Student: The target is L-fuculose phosphate aldolase from the Terrabacteria group.

Target sequence: MMDYEIKKSIVDVAHMMSDRGLVGTYEGNISVKDGNRVYLTPSGQSKELLTEGKIIVTDLDGKVLEGQLTPTSETPMHTTVYKIRPDVKSVVHCHAPFCTAYAQANIPIESKISPEFMILFGKVPVIPYGTPGTLDIIKGIDEYLKDYDVVLLANHGVLAVGSSPLEAFSKTLSLEMLLRTEFIRKTIAGDKNTDLPEAECAKLIAMGKGKHGNPALRK

Starting minibinder: SSSYEEKYQVALQLLKAGYSMGSIYLILRLIFDDDDDDDFDDFFFDFKRNVFREDSPFYDFFFR

The two are predicted to dock like this:
Amino acid sequence: MMDYEIKKSIVDVAHMMSDRGLVGTYEGNISVKDGNRVYLTPSGQSKELLTEGKIIVTDLDGKVLEGQLTPTSETPMHTTVYKIRPDVKSVVHCHAPFCTAYAQANIPIESKISPEFMILFGKVPVIPYGTPGTLDIIKGIDEYLKDYDVVLLANHGVLAVGSSPLEAFSKTLSLEMLLRTEFIRKTIAGDKNTDLPEAECAKLIAMGKGKHGNPALRK
Amino acid sequence: SSSYEEKYQVALQLLKAGYSMGSIYLILRLIFDDDDDDDFDDFFFDFKRNVFREDSPFYDFFFR
Repeated sequence: MMDYEIKKSIVDVAHMMSDRGLVGTYEGNISVKDGNRVYLTPSGQSKELLTEGKIIVTDLDGKVLEGQLTPTSETPMHTTVYKIRPDVKSVVHCHAPFCTAYAQANIPIESKISPEFMILFGKVPVIPYGTPGTLDIIKGIDEYLKDYDVVLLANHGVLAVGSSPLEAFSKTLSLEMLLRTEFIRKTIAGDKNTDLPEAECAKLIAMGKGKHGNPALRK
Repeated sequence: SSSYEEKYQVALQLLKAGYSMGSIYLILRLIFDDDDDDDFDDFFFDFKRNVFREDSPFYDFFFR
């Protein structure tokens, strides 16, 4: 029963990620940690057509415990996050287009315009480039995950952590939609400056109660 | 715990104000931070289903 509910939570979010255009056919991966078990999306399977029976279970070291398919090739990234952040129950990674564009540009995300961004995120950093599928993608990630629940992976994509797949996905979707709005705003506004005063920005960031700009640390 | 109706009305106000579903989730978690994680996610899935079903009076209002 609980095992099935965990698998369903992953599958439901995988379908939403596909429906919202955050993933193509095969990219992106979702995991849930429950005790020493890590439930992961498989490699080479459509997120749109994913089913609970295709979810793979590993231990915290990525050793397969259950499942017929190969776990995501990014399993080491997920298991490393859980070791760095024992409080995290879910990890979502994808190549959401606007997030990925910022990651490719190596531009950390900040805003003096969007109260929503300032309250919800404060800032989204870019982790230095590492070759995907290698240990280099996790080099130094511990310094960022101390303070942030959402990070960009340089030239790669976005990673979000949360208490559930839905929470981690919601961080990803919120950020993606805010970046889309920012792109449209820049196109409409040209060089018009609509920055809020620095005191207002500081107030809005503090309002999020995110220690270090992180809403997941609001407790 | 906050009531289902209270959360639902705040969610509707945020949706009317133009927030994305991702932002609505996060803002609700900030406002209603005393809920169990599983119970909140169950609420949110139910809210999403009710807002986007074809026979919802809010579907035409928000997605026209």

Tutor: All structures and effects here are computed, not measured in experiments.

Student: What does Leu30Arg + Phe62Leu + Phe63Asn do to the binder?

Tutor: It is expected to reduce affinity sharply. Leu30, in helix 2, grazes the target's Ile119, Leu120 and Gly208, while both helix 4 phenylalanines lack stable target contacts. The candidate has no reliable docking arrangement, so the cause is unclear.

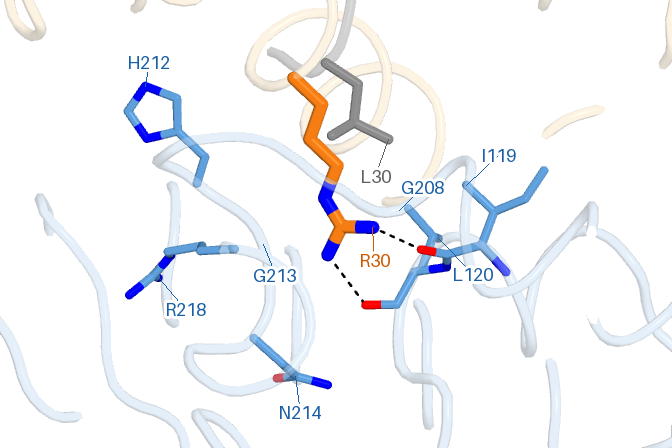
Leu30Arg, with the old side chain gray, the new one orange, and target residues including Ile119 and Leu120 blue. Here and below, any dashes link polar atoms that lie close in one sampled model; the text counts only contacts that most of the models share.

Student: And Tyr19Phe + Leu30Arg?

Tutor: This is also predicted to bind far more weakly. Loop residue Tyr19, which rests against target Glu116, loses its hydroxyl, but the new contacts cannot be modelled with confidence.

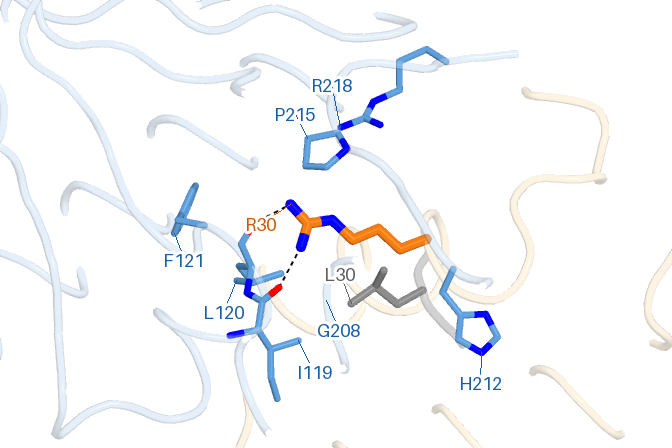
Leu30Arg with target Ile119, Leu120 and Phe121.

Student: What about Leu26Ile + Leu30Arg?

Tutor: The predicted effect is strongly negative, with no dependable pose. Leu26 in helix 2 lies against target Leu120, Ser170 and Lys171, where branching nearer the backbone may fit poorly. Arg30 is common to these candidates, but never appears alone.

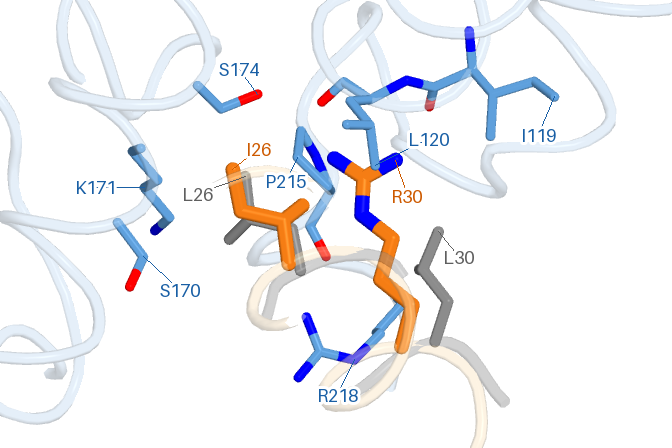
Leu26Ile + Leu30Arg laid onto the earlier pose, with target Leu120, Ser170 and Lys171.

Student: How does Ser20Trp + Met21Phe + Tyr25Arg fare?

Tutor: It is predicted to weaken binding greatly, and its placement is uncertain. Ser20 originally touches target Met177, and Tyr25 covers target Leu166, Glu167 and Ser170. Extra bulk around the start of helix 2, or losing that ring, could be responsible.

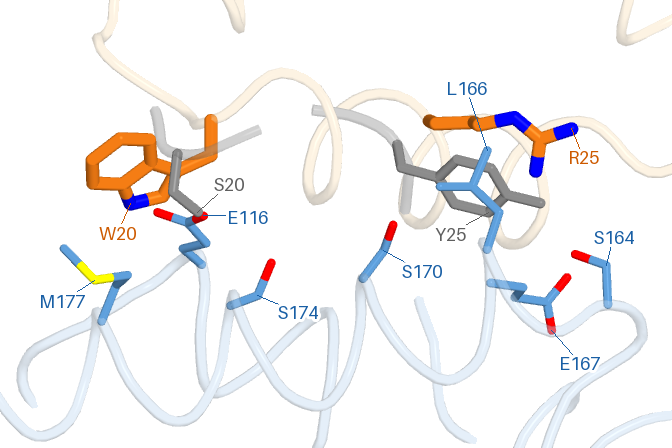
Ser20Trp + Tyr25Arg with target Leu166, Glu167 and Met177.

Student: And Met21Leu + Lys48Tyr?

Tutor: This is expected to enhance affinity and becomes the running best. Position 21 still skims target Arg20 and Leu173. Position 48, in helix 3, still meets target Met16, whose nonpolar side chain may prefer a ring to lysine. Elsewhere, binder Arg29 settles against target His212, though near the like-charged Lys211.

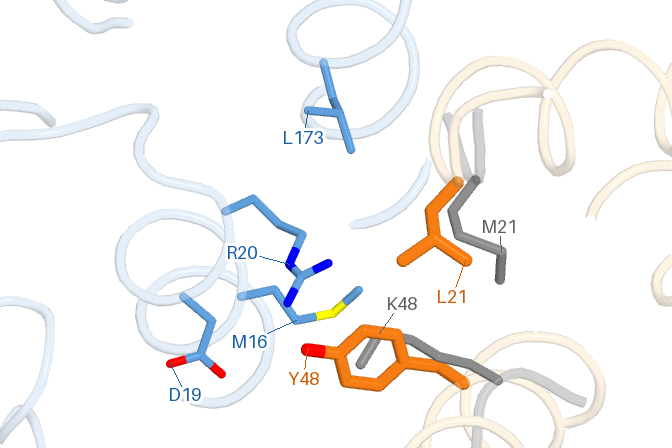
Met21Leu + Lys48Tyr with target Met16, Asp19, Arg20 and Leu173.

Student: What follows from Tyr25Phe + Arg29Val + Phe44Tyr?

Tutor: Predicted binding is much weaker, with no trustworthy pose. The swaps alter both rings lying on target Leu166 and shorten the side chain reaching target His212. Their effects cannot be separated.

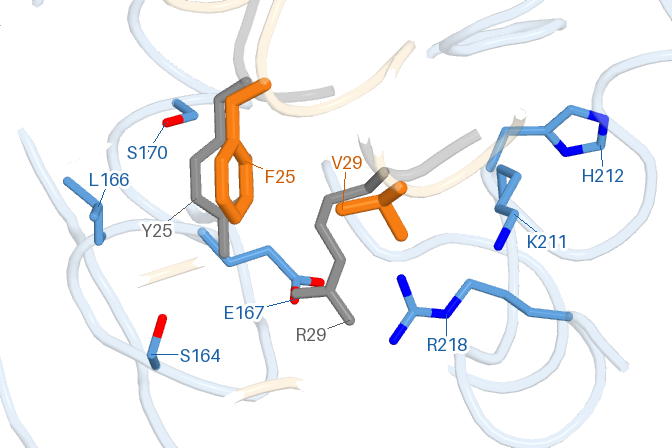
Tyr25Phe + Arg29Val with target Leu166, Glu167 and His212.

Student: And Tyr19Phe + Tyr25Arg + Arg49Glu?

Tutor: Affinity is expected to fall steeply. Arg49 has no lasting target contact, whereas replacing Tyr25 again removes a ring from target Leu166. That is a plausible cause, but the complex is too uncertain to confirm it.

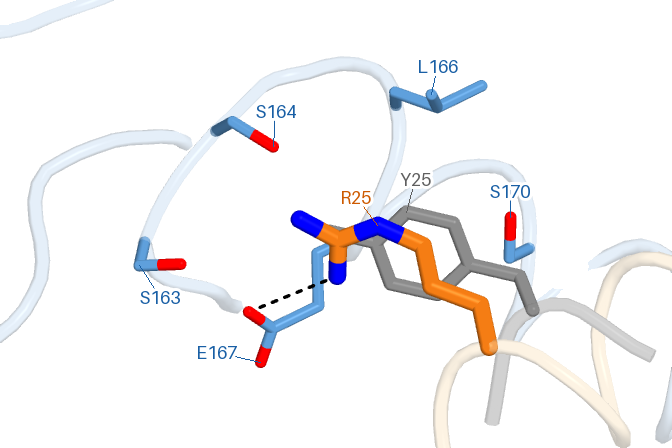
Tyr25Arg with target Leu166, Glu167 and Ser170.

Student: What about Leu21Trp + Leu26Trp + Asp41Trp?

Tutor: The predicted effect is strongly negative, and no clear pose emerges. Leu26 is already surrounded by target Leu120, Phe121, Ser170, Lys171 and His212, so tryptophan may not fit. Replacing Asp41 also removes the carboxylate that hydrogen-bonds to target Ser164.

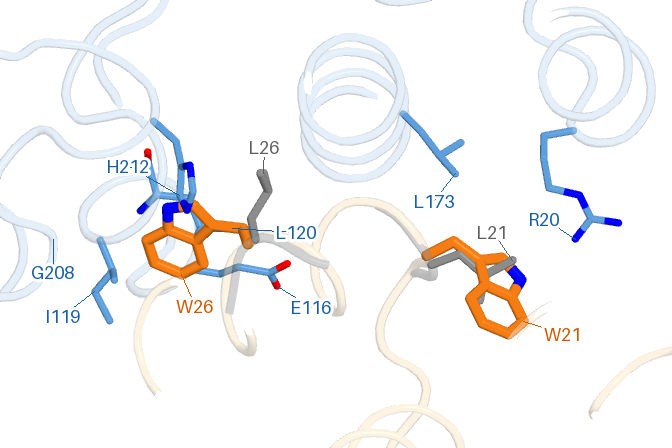
Leu21Trp + Leu26Trp laid onto the earlier pose, with target Arg20, Leu120 and Leu173.

Student: And Ile27Leu + Leu30Arg + Phe52Lys?

Tutor: This candidate is predicted to bind more tightly, and all three swaps carry forward. Leu27 sits more firmly on target Leu120, and Arg30 trades leucine's contacts with target Gly208 and Lys211 for Leu120 and His212. Position 52 leaves target Arg20, while binder Tyr48 gains a hydrogen bond to target Asp19. Arg30's effect apparently depends on the surrounding sequence.

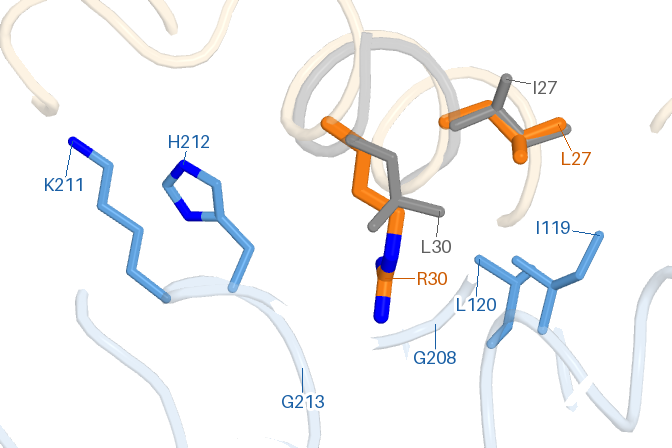
Ile27Leu + Leu30Arg with target Leu120, Lys211 and His212.

Student: How about Asp37Tyr + Phe62Leu + Phe63Asn?

Tutor: It is predicted to strengthen binding, giving a new running best. Asp37 in helix 3 only brushes target Ser163; tyrosine rests on it and hydrogen-bonds to target Glu167, perhaps also easing repulsion between acids. Leu62 gains a backbone hydrogen bond with target Arg20, and binder Asp33 and Asp35 form salt bridges with target Lys211. No single swap can take the credit.

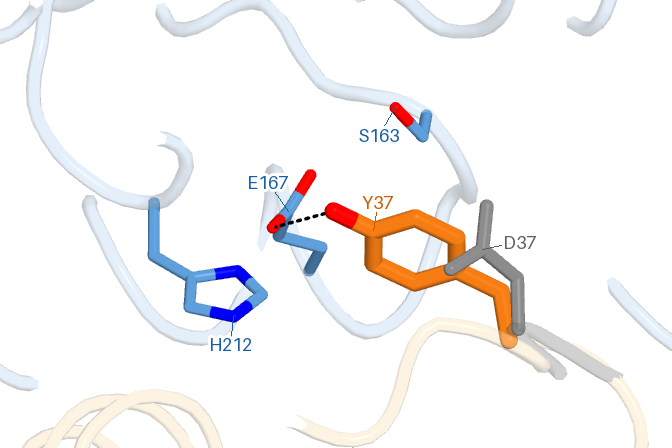
Asp37Tyr with target Ser163, Glu167 and His212.

Student: And Asp41Val + Tyr48Asp + Arg64Tyr?

Tutor: This is expected to reduce affinity greatly. Val41 still touches target Leu166 but cannot hydrogen-bond to Ser164. Asp48 pairs with target Arg20 but gives up Met16 and Asp19, and Tyr64 finds no steady partner. The losses seem to outweigh the new salt bridge.

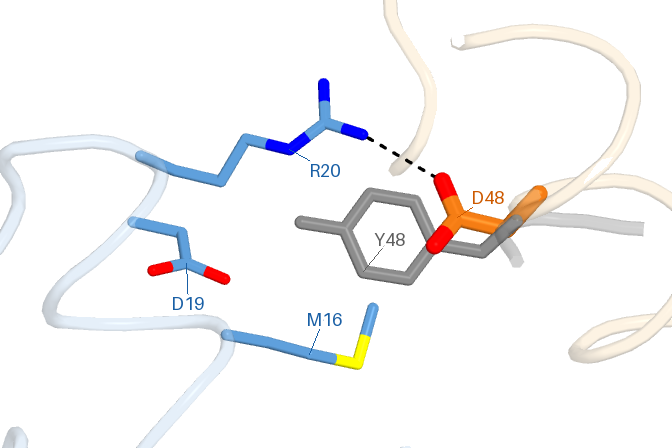
Tyr48Asp with target Met16, Asp19 and Arg20.

Student: What does Leu28Thr + Phe32Leu + Asp38Glu do?

Tutor: Predicted binding is essentially unchanged, so the running best stays. Positions 28 and 32 have no stable target contact before or after, and the longer Glu38 leans more fully on target Met1 without evident benefit.

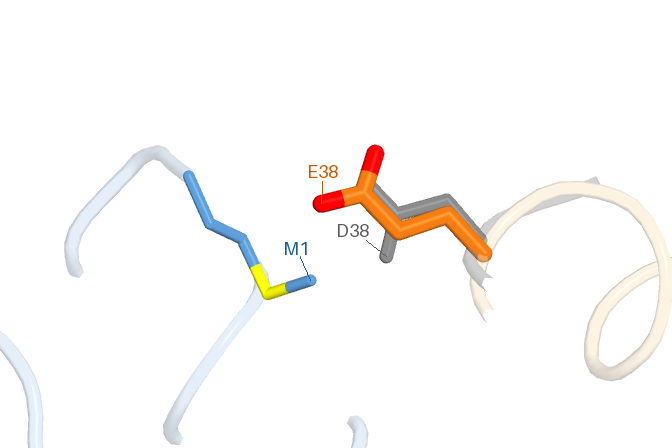
Asp38Glu with target Met1.

Student: And Ser23Val + Asp33Tyr + Phe44Trp?

Tutor: It is predicted to bind far more weakly and cannot be placed reliably. Valine lacks the hydroxyl with which Ser23 can bond to target Glu116 and Ser174, and tyrosine cannot keep Asp33's salt bridge to target Lys211. Tryptophan might also crowd target Leu166.

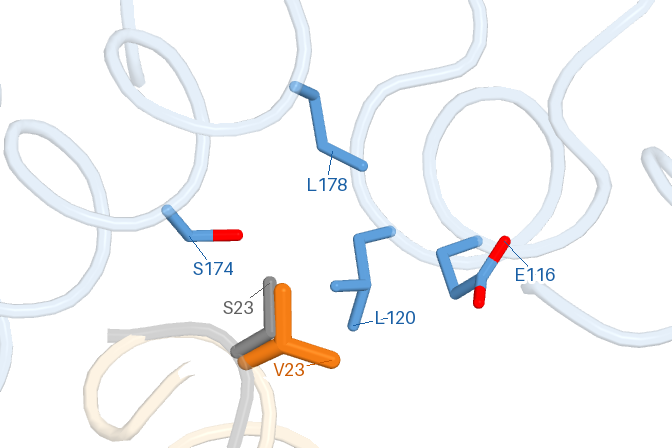
Ser23Val with target Glu116, Leu120 and Ser174.

Student: What about Arg29Gln + Tyr37Thr + Tyr48Asp?

Tutor: The predicted effect is negative. Gln29 picks up a hydrogen bond to target Glu167 as position 37 loses one, and Asp48 again exchanges target Met16 and Asp19 for a salt bridge with Arg20. Small polar residues probably cannot replace the tyrosines' broad packing.

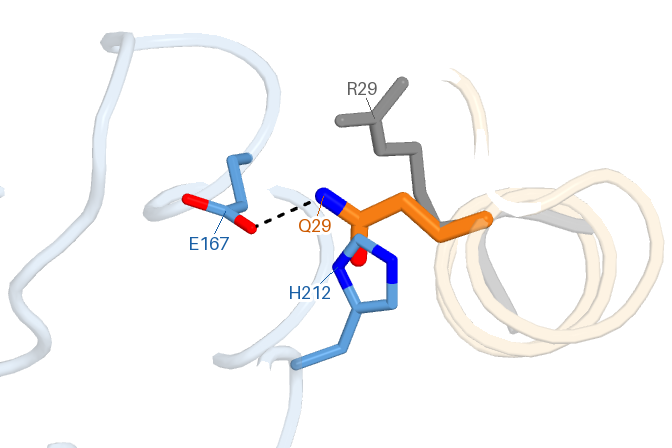
Arg29Gln with target Glu167 and His212.

Student: And Tyr19Phe + Phe61Tyr?

Tutor: The pair is predicted to weaken binding. Phe19 stays on target Glu116, and Tyr61 newly reaches target Arg180 and Ile184. However, binder Leu21 comes away from target Met16 and Arg20, and binder Arg29 loses its backbone hydrogen bond with target His212, which may cost more than is gained.

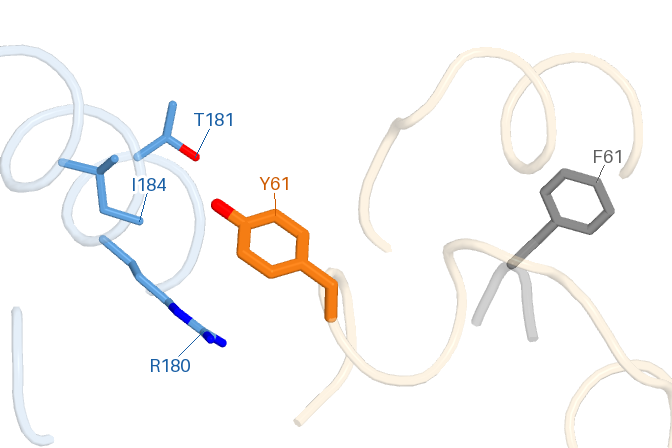
Phe61Tyr, with the old binder laid onto the new pose, beside target Arg180, Thr181 and Ile184.

Student: How does Asp41Glu + Phe44Leu + Phe45Tyr fare?

Tutor: Expected affinity drops sharply. Glu41 preserves the bond to target Ser164, but Leu44 scarcely reaches target Leu166, and Tyr45 shifts from target Asp12 and Val13 toward Met16. These conservative swaps may spoil a close fit along helix 3.

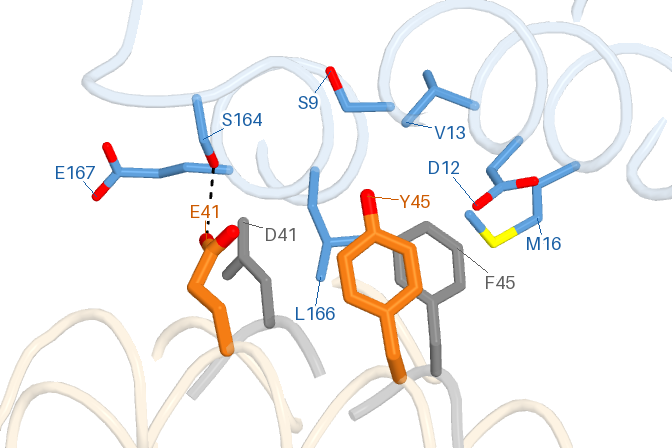
Asp41Glu + Phe45Tyr with target Asp12, Val13, Met16, Ser164 and Leu166.

Student: And Leu21Ile + Gly22Asn + Leu26Ile?

Tutor: Binding is predicted to be much weaker, with no credible pose. Gly22 lies close to target Ser170, Leu173 and Ser174, possibly leaving little room for a side chain. The isoleucines may also suit helix 2 less well than leucines.

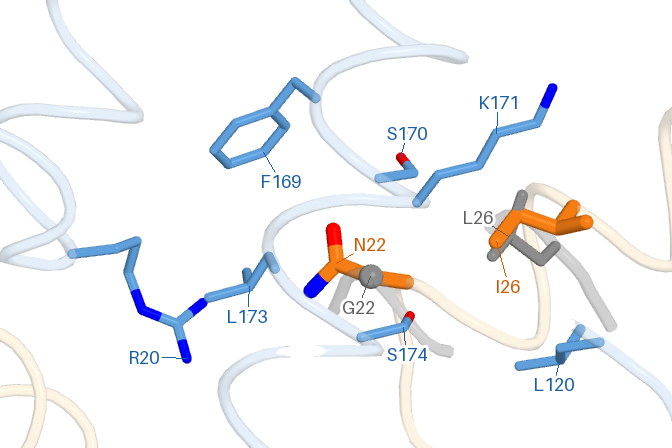
Gly22Asn + Leu26Ile with target Leu120, Ser170, Leu173 and Ser174.

Student: What about Arg30Tyr + Asn63Gln?

Tutor: It is expected to reduce affinity. Tyr30 hydrogen-bonds to the backbone of target Met207 and lies against Lys211, but leaves Leu120 and His212. Binder Asp35 loses its salt bridge to that lysine, and Gln63 loses a faint contact with target Arg20. Arginine appears to suit this patch better.

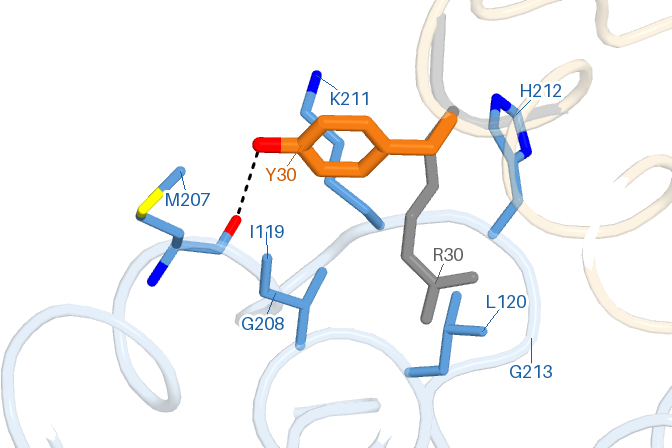
Arg30Tyr with target Leu120, Met207, Lys211 and His212.

Student: Which design is best overall?

Tutor: The one carrying Met21Leu + Ile27Leu + Leu30Arg + Asp37Tyr + Lys48Tyr + Phe52Lys + Phe62Leu + Phe63Asn. It is predicted to bind far more tightly than the start, with a confidently modelled interface.

Final sequence: SSSYEEKYQVALQLLKAGYSLGSIYLLLRRIFDDDDYDDFDDFFFDFYRNVKREDSPFYDFLNR

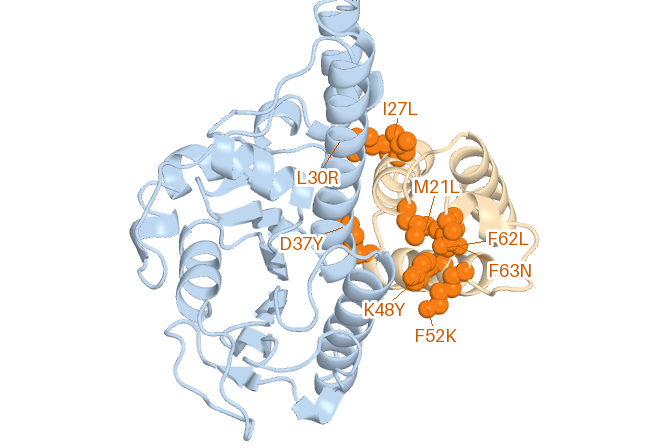
The final complex, with the target pale blue, the binder pale orange and the changed side chains as orange spheres.

Student: So what does this target want from a binder?

Tutor: Along helix 2, the predictions favor leucine at 21 against target Met16 and Arg20, a tiny Gly22, and Ser23 hydrogen-bonding to target Glu116 and Ser174. Binder Tyr25 and Leu26 cover the surface around target Leu166, Ser170 and Leu120. Arginines at 29 and 30 meet target His212, and loop acids at 33 and 35 pair with target Lys211.

Along helix 3, they favor rings: Tyr37 at target Glu167, Phe44 and Phe45 on target Leu166, and Tyr48 across target Met16, Asp19 and Arg20. Binder Asp41 bonds to target Ser164, and in the final model Lys52 pairs with target Asp19.

They disfavor crowding the start of helix 2, removing its hydrogen-bonding serine, or trading aromatic packing for an isolated salt bridge. Since the swaps come in groups, each preference is an inference, and a residue like Arg30 is best judged together with the sequence around it.